Engineer: The target is an AP2/ERF domain-containing protein from Bacteroidota: MEKKGRPATKPPTLKEGFYLEVRSKGSSTGVKIRRDTKAEMEFAVRQYEKSKTVTYLGEVKAGRWVDGKNAGKKT

The starting binder is a nanobody: QVQLQESGGGLVQAGGSLRLSCAGSGRTDSIGSMAWFRQAPGKEREFVSSIYPNIGFIVYRDSVKGRFTIARDNAANAVYLQMNSLKPEDTAVYYCAARDRGSDDYYWGQGTQVTVSS

Co-folded model of the target and the binder:
């Protein structure tokens, strides 16, 4: 029987990148938007803030938030 | 309706430091981002750094990362640019700029001269 050993012993982490939360006016829930680079994230901020409430969640690196609202937390 | 005033420029030796300040006045509550640009003689104006102060998002031009720091002055509607390890190629007129949330158009300050001698 070829049962695989246990997969990774840790829960999956968020993909590395830059994260923004985008909410419609009056909504208590939003969607998480990811971008590969700061330049792409800056463009996303400019476009979404035209009509949405945006919150910069931070950059994820090595399973941790390195800046932004979530800075210092584990993903 | 936003007015921007830069200060802190001057002459400095290579390896030295300067801090530029940009104070905003007028109706500043609509500002979505503030930025620094620079222009050397005979060259196009180029981006240096920006900050989205309400969300804490910061961008740097690659050639200044690790040497320059943009930050918000908590006591005022102002930003500053701490410039360390200055090089002769940093010589330029530095402009403060601001943009309302969602706008593509910048308001510009008057500029402040930074001269880095070798």
């Amino acid at each position: 029987m070829e049962k695989k050993g246990r997969p990774a012993t840790k829960p999956p982490t968020l993909k590395e990148g830059f994260y923004l939360e985008v909410r419609s006016k009056g909504s208590s829930t939003g969607v998480k938007i990811r971008r590969d680079t700061k330049a792409e994230m800056e463009f996303a901020v400019r476009q979404y803030e035209k009509s949405k409430t945006v919150t910069y969640l931070g950059e994820v690196k090595a399973g941790r938030w390195v800046d932004g609202k979530n800075a210092g937390k584990k993903t | 309706q936003v007015q921007l005033q830069e200060s802190g420029g001057g002459l400095v030796q290579a390896g030295g430091s300067l801090r530029l300040s940009c104070a905003g006045s007028g109706r500043t509550d609509s500002i979505g981002s503030m930025a620094w640009f620079r222009q050397a003689p005979g060259k196009e104006r180029e981006f240096v750094s920006s900050i989205y102060p309400n969300i804490g998002f910061i961008v740097y031009r690659d050639s200044v990362k690790g040497r320059f720091t943009i930050a918000r002055d908590n006591a005022a509607n102002a930003v500053y640019l701490q410039m360390n390890s200055l090089k002769p190629e940093d010589t330029a007129v530095y402009y403060c700029a601001a943009r309302d949330r969602g706008s593509d158009d910048y308001y510009w300050g008057q500029g402040t001269q930074v001269t880095v001698s070798s």

Where do they meet?

Analyst: The site is mainly a target helix running from Lys38 to Lys50, with Val54 and Tyr56 on a nearby strand. The binder's CDR2 lies against the strand and the helix around target Glu42, while CDR3 meets target Arg46 and Glu49. Numbering is sequential along each chain, not by an antibody scheme. All structures and effects on binding here are computed predictions, not measurements.

Engineer: Binder Asp100, in CDR3, has no steady contact with the target. True or false: compared with the starting design, D100Y changes binding very little.

Analyst: False; predicted binding improves, and this design becomes the running best. Tyr100 has no steady target contact either, so the contacts don't explain the gain.

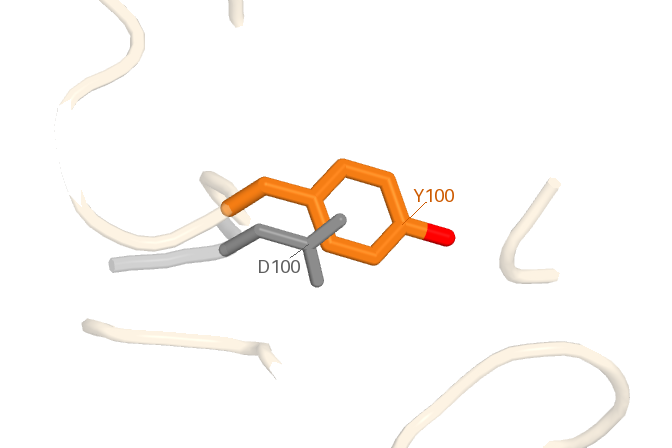
D100Y, with the old side chain gray and the new one orange; target residues, blue in these close-ups, are too distant to be drawn here. Throughout, dashed lines are the polar contacts of just the one model drawn; the text follows the consensus of the predictions, so the two can differ.

Engineer: Binder Val59, in CDR2, rests against target Glu42. Would V59E hurt how this binder sticks to the target?

Analyst: Yes, it's predicted to hurt badly. Glu59 touches target Lys38 and hydrogen-bonds to the backbone of target Ala39, but brings its negative charge close to Glu42. Binder Ser50 also loses its hydrogen bond to Glu42. Repulsion probably outweighs the new contacts.

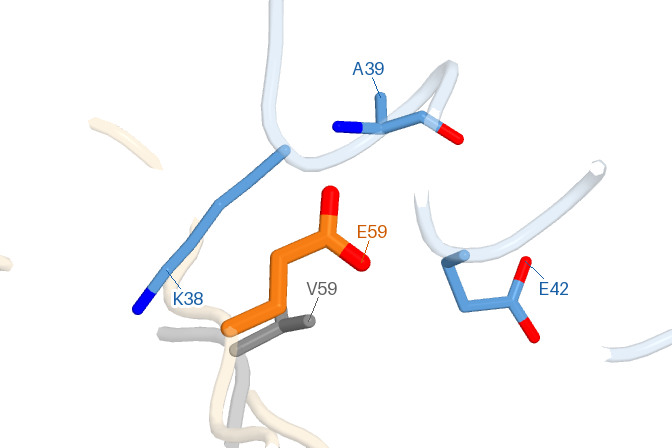
V59E with target Lys38, Ala39 and Glu42.

Engineer: Binder Arg99, in CDR3, lies against target Arg46 despite their like charges. Would the R99Y design be a stronger or a weaker candidate for binding?

Analyst: Weaker, by the prediction. Tyr99 still contacts Arg46, and binder Tyr106 now does too. Removing a like-charge pair sounds helpful, so these contacts don't account for the loss.

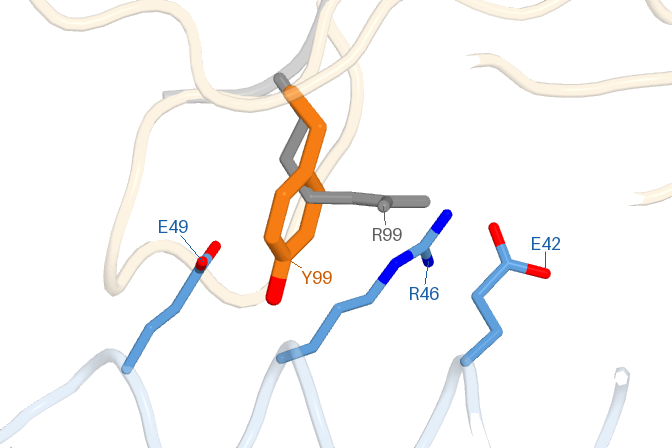
R99Y with target Glu42, Arg46 and Glu49.

Engineer: Binder Tyr52, in CDR2, hydrogen-bonds to target Glu42 and covers target Glu42, Val45 and Arg46. Does Y52S give better affinity than the running best has?

Analyst: No, far poorer predicted affinity. The binder can no longer be placed reliably on the target. Serine is presumably too small to replace a ring lying across the helix.

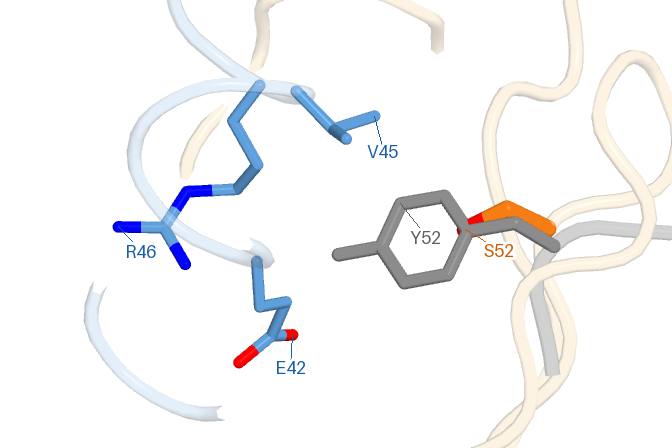
Y52S with target Glu42, Val45 and Arg46.

Engineer: Binder Asp104, in CDR3, forms a salt bridge with target Arg46. True or false: the D104F design would outperform the running best.

Analyst: False, it is expected to underperform. Phe104 settles against target Phe43, Arg46 and Gln47, but that packing apparently doesn't repay the lost charge pairing.

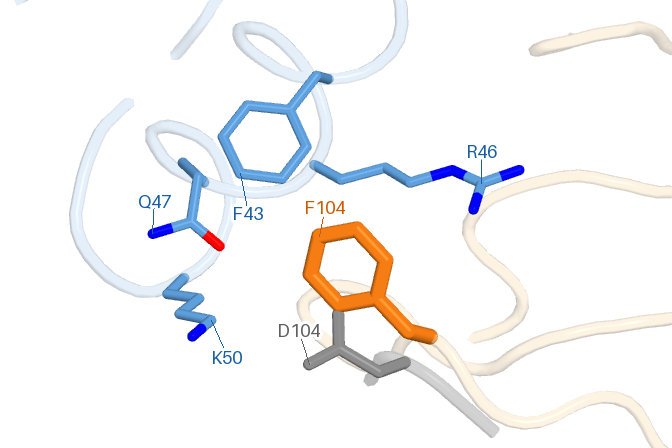
D104F with target Phe43, Arg46, Gln47 and Lys50.

Engineer: Binder Phe57, in CDR2, sits among target Lys38, Met41, Glu42 and Tyr56. Is the F57Y design worse at binding than the running best?

Analyst: No, it is modelled as equivalent, so Phe57 stays. Tyr57 keeps those contacts except Lys38 and hydrogen-bonds to Glu42, while binder Ile55 gains contacts with the target strand. However, binder Ser50 and Tyr52 lose their hydrogen bonds to Glu42, and binder Lys65 nears the like-charged Lys38. Gains and losses may cancel.

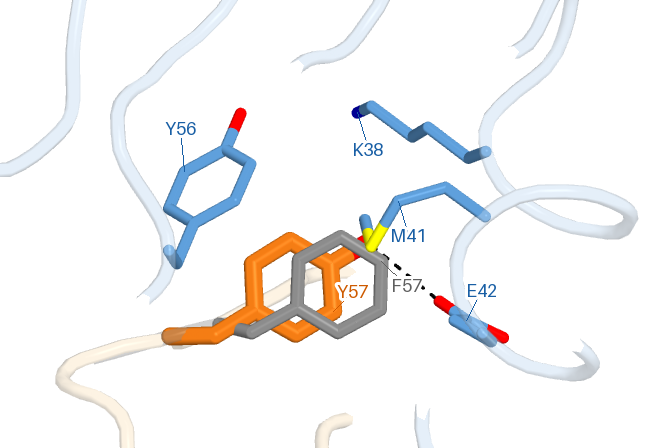
F57Y with target Lys38, Met41, Glu42 and Tyr56.

Engineer: Y52F removes the hydroxyl from binder Tyr52, a hydrogen-bond partner of target Glu42. True or false: binding changes very little.

Analyst: True, as predicted, and the running best keeps Tyr52. Phe52 still covers target Glu42, Val45 and Arg46, though neither it nor binder Ser50 hydrogen-bonds to Glu42. Set beside Y52S, this suggests the ring matters much more than the hydroxyl.

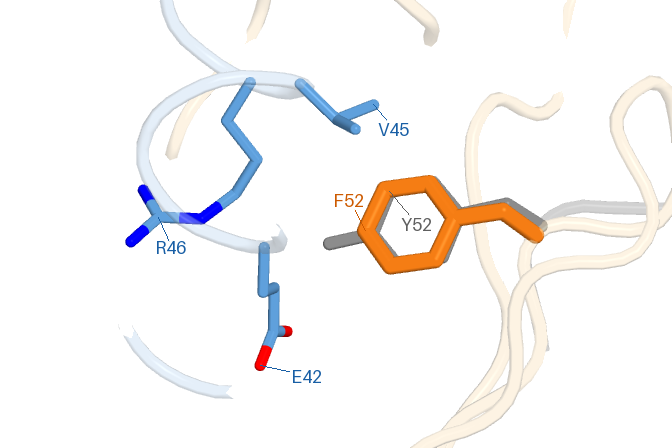
Y52F with target Glu42, Val45 and Arg46.

Engineer: Binder Gly102, in CDR3, only grazes target Glu49 and Lys50 in the running best. Would G102Q hurt binding?

Analyst: No, no real effect is predicted, and Gly102 stays. Gln102 makes the same glancing contacts, so its longer side chain seems to find nothing useful to hold.

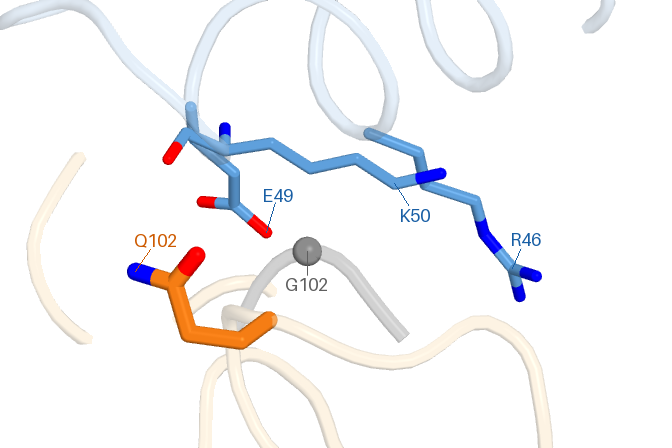
G102Q with target Arg46, Glu49 and Lys50.

Engineer: F57E puts an acid where binder Phe57 meets target Lys38, Met41, Glu42 and Tyr56. Is that a stronger or a weaker candidate?

Analyst: Much weaker in the prediction, with no dependable binding arrangement. The likely costs are losing the ring's nonpolar packing and placing a negative charge beside Glu42.

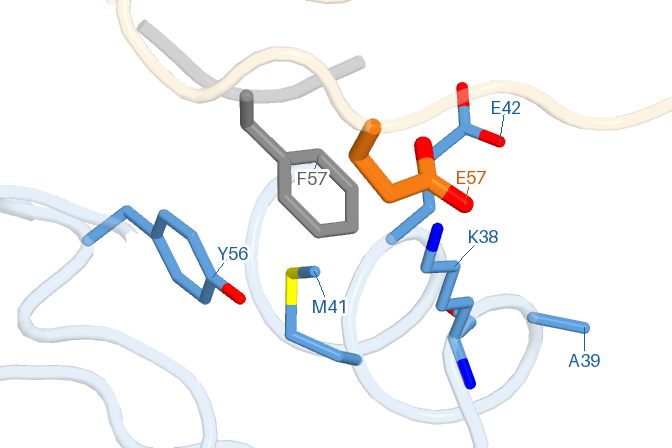
F57E with target Lys38, Met41, Glu42 and Tyr56.

Engineer: Binder Ile55, in CDR2, nestles against target Val45, Val54 and Tyr56. Does I55Q give better affinity than the running best has?

Analyst: No, computed affinity is far poorer. Gln55 reaches the same residues and even hydrogen-bonds to the Val54 backbone. This hydrophobic patch probably suits a branched, nonpolar side chain better than an amide, which must shed water to sit there.

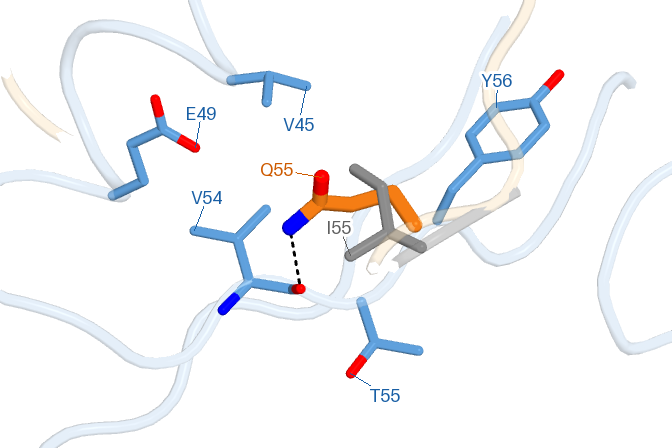
I55Q with target Val45, Val54, Thr55 and Tyr56.

Engineer: Binder Gly32, in CDR1, makes no consistent target contact. True or false: the G32A design would outperform the running best.

Analyst: True, it is predicted to, and G32A joins D100Y in the running best. Ala32 only brushes target Glu49, which explains little. Alanine may steady the loop, being less flexible than glycine.

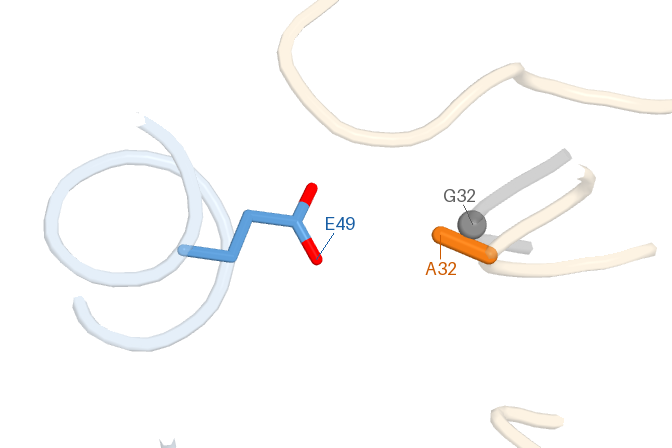
G32A with target Glu49.

Engineer: F57L puts an aliphatic side chain where binder Phe57 touches target Lys38, Met41, Glu42 and Tyr56. Is this design worse at binding?

Analyst: Yes, it is predicted to be worse. Leu57 touches all the same residues, so hydrophobic character alone seems insufficient. A broad, flat ring probably fills the space better.

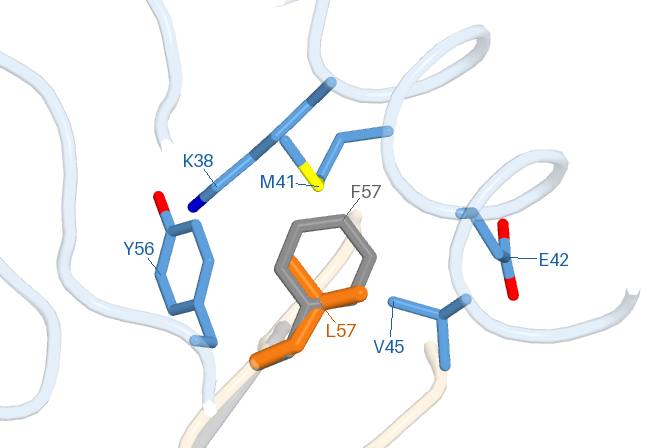
F57L with target Lys38, Met41, Glu42, Val45 and Tyr56.

Engineer: Binder Val59 now rests against target Lys38 and Glu42. True or false: compared with the running best, V59H changes binding very little.

Analyst: False; modelled binding improves, and V59H is carried forward with D100Y and G32A. His59 lies against target Lys38 and Ala39 and hydrogen-bonds to Glu42. It plausibly helps by offering a donor to the acid that glutamate at this position would repel.

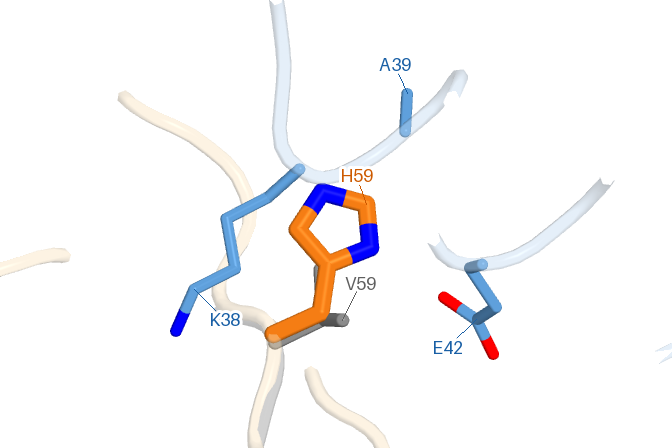
V59H with target Lys38, Ala39 and Glu42.

Engineer: Binder Asp104 now has a backbone hydrogen bond to target Arg46 and a salt bridge with target Lys50. Would D104E hurt binding?

Analyst: No, it's expected to have no real effect, so Asp104 stays. Glu104 lacks the hydrogen bond but keeps the salt bridge. Together with D104F, that suggests negative charge matters more here than exact length.

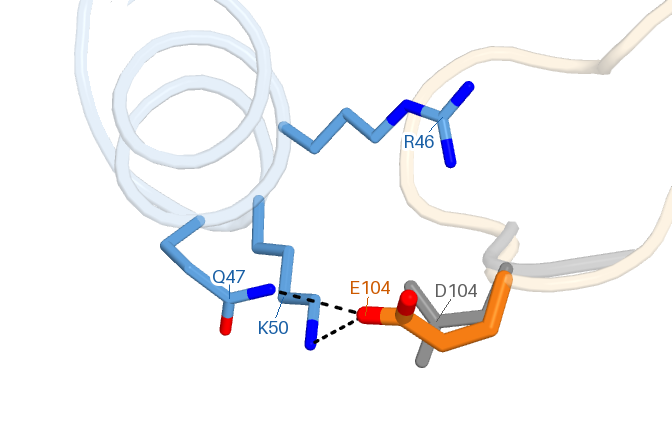
D104E with target Arg46, Gln47 and Lys50.

Engineer: F57K puts a positive charge in place of binder Phe57, among target Lys38, Met41, Glu42 and Tyr56. Would that be a stronger or a weaker candidate?

Analyst: Far weaker, the prediction suggests, and no trustworthy placement emerges. Since both charges fare badly and leucine falls short, this spot appears to need aromatic packing, even with Glu42 nearby.

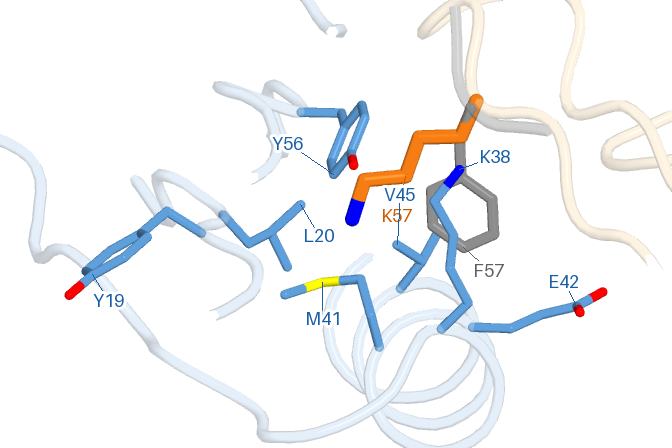
F57K laid onto the earlier design's pose, with target Lys38, Met41, Glu42 and Tyr56 among the residues drawn.

Engineer: Binder Ser50, in CDR2, hydrogen-bonds to target Glu42. Does S50K give better affinity than the running best has?

Analyst: No, much poorer predicted affinity. The new lysine forms a salt bridge with Glu42 but approaches the positive target Arg46. Binder His59 loses its hydrogen bond to Glu42, binder Tyr52 its contact with Arg46, and binder Asp104 its salt bridge with target Lys50. The long, charged side chain seems to disrupt more than it adds.

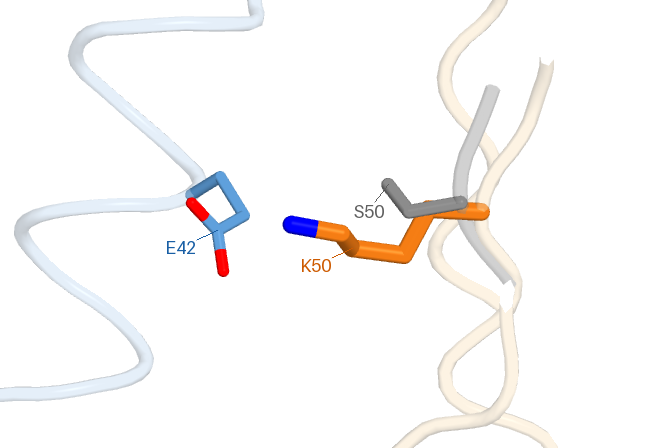
S50K with target Glu42.

Engineer: Binder Arg101, in CDR3, lies against target Glu49 and hydrogen-bonds to the backbone of target Glu49 and Lys52. True or false: the R101N design would outperform the running best.

Analyst: False, it is predicted to underperform by a wide margin. Asn101 scarcely reaches Glu49, and binder Gly102 loses its backbone hydrogen bond to that residue. Asparagine is probably too short to engage the end of the helix as arginine does.

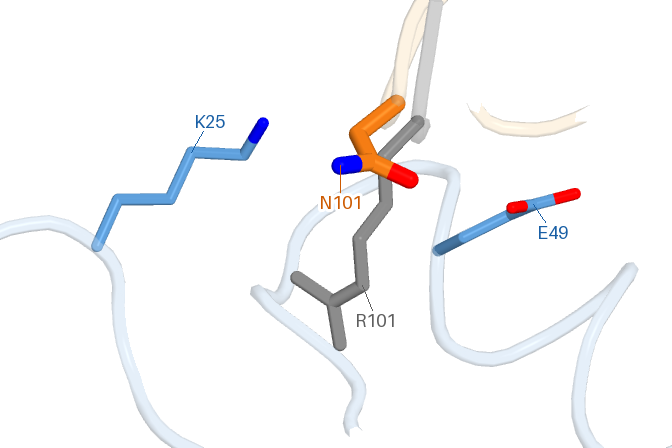
R101N, with the old binder laid onto the new pose, and target Lys25 and Glu49.

Engineer: Binder Gly56, in CDR2, only skims target Tyr56. Is the G56H design worse at binding than the running best?

Analyst: No, it is computed to be equivalent, and Gly56 stays. His56 makes faint contact with target Tyr56 and Gly68, while binder Ile55 loses contact with target Val54. The position seems peripheral enough to tolerate the extra bulk.

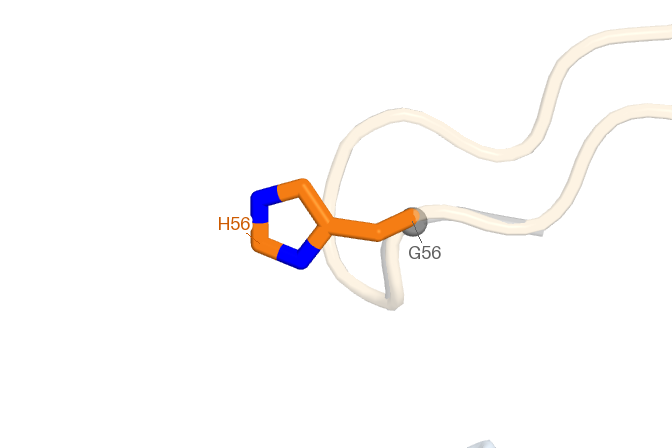
G56H, with no target residue close enough to be drawn.

Engineer: Binder Arg99 still lies against target Arg46, and now also forms a salt bridge with target Glu49. True or false: on this running best, R99Y changes binding very little.

Analyst: False; predicted binding deteriorates sharply, and the binder's position becomes uncertain. Losing the Glu49 salt bridge may explain why the penalty is larger than in the earlier R99Y design, though it cannot explain that earlier loss.

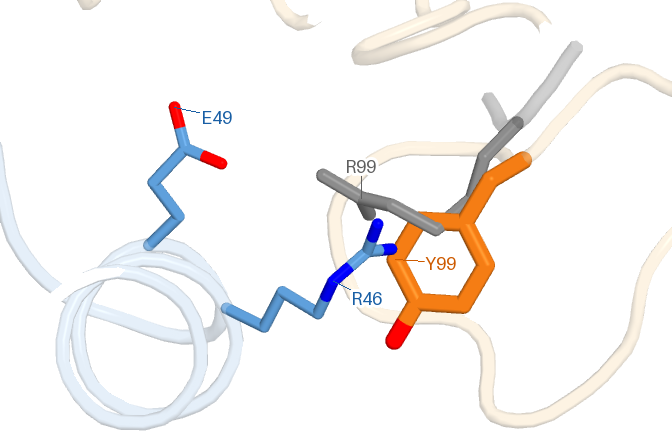
R99Y with target Arg46 and Glu49.

Engineer: Which design is best overall?

Analyst: The one carrying G32A, V59H and D100Y. It is predicted to bind far better than the start, with a confidently modelled interface. Its sequence is: QVQLQESGGGLVQAGGSLRLSCAGSGRTDSIASMAWFRQAPGKEREFVSSIYPNIGFIHYRDSVKGRFTIARDNAANAVYLQMNSLKPEDTAVYYCAARYRGSDDYYWGQGTQVTVSS

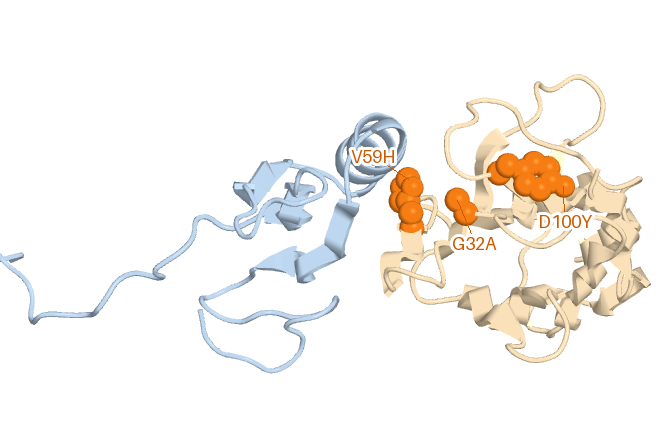
The final complex, with the target pale blue, the binder pale orange and the side chains that differ from the start as orange spheres.

Engineer: What does this target want from a binder?

Analyst: The predictions favor a nonpolar core in CDR2: an aromatic ring at binder position 52 across the helix, another at 57 against target Met41 and Tyr56, and isoleucine at 55 on the patch around target Val45 and Val54. Phenylalanine and tyrosine serve about equally at either ring position. Around target Glu42, they favor compact hydrogen-bond donors, namely binder Ser50 and His59.

In CDR3, they favor binder Arg99 and Arg101 facing target Glu49, and an acid at binder position 104 near target Arg46 and Lys50. Binder Ala32 and Tyr100 are also favored, for reasons the contacts leave open, while the larger side chains tried at binder positions 56 and 102 add nothing.

The predictions argue against replacing the rings with small, aliphatic or charged residues, making binder position 55 polar, or crowding target Glu42 with an acid or a lysine. They also argue against giving up those CDR3 charges. A new hydrogen bond or salt bridge is not expected to help if it costs the packing and bonds already there.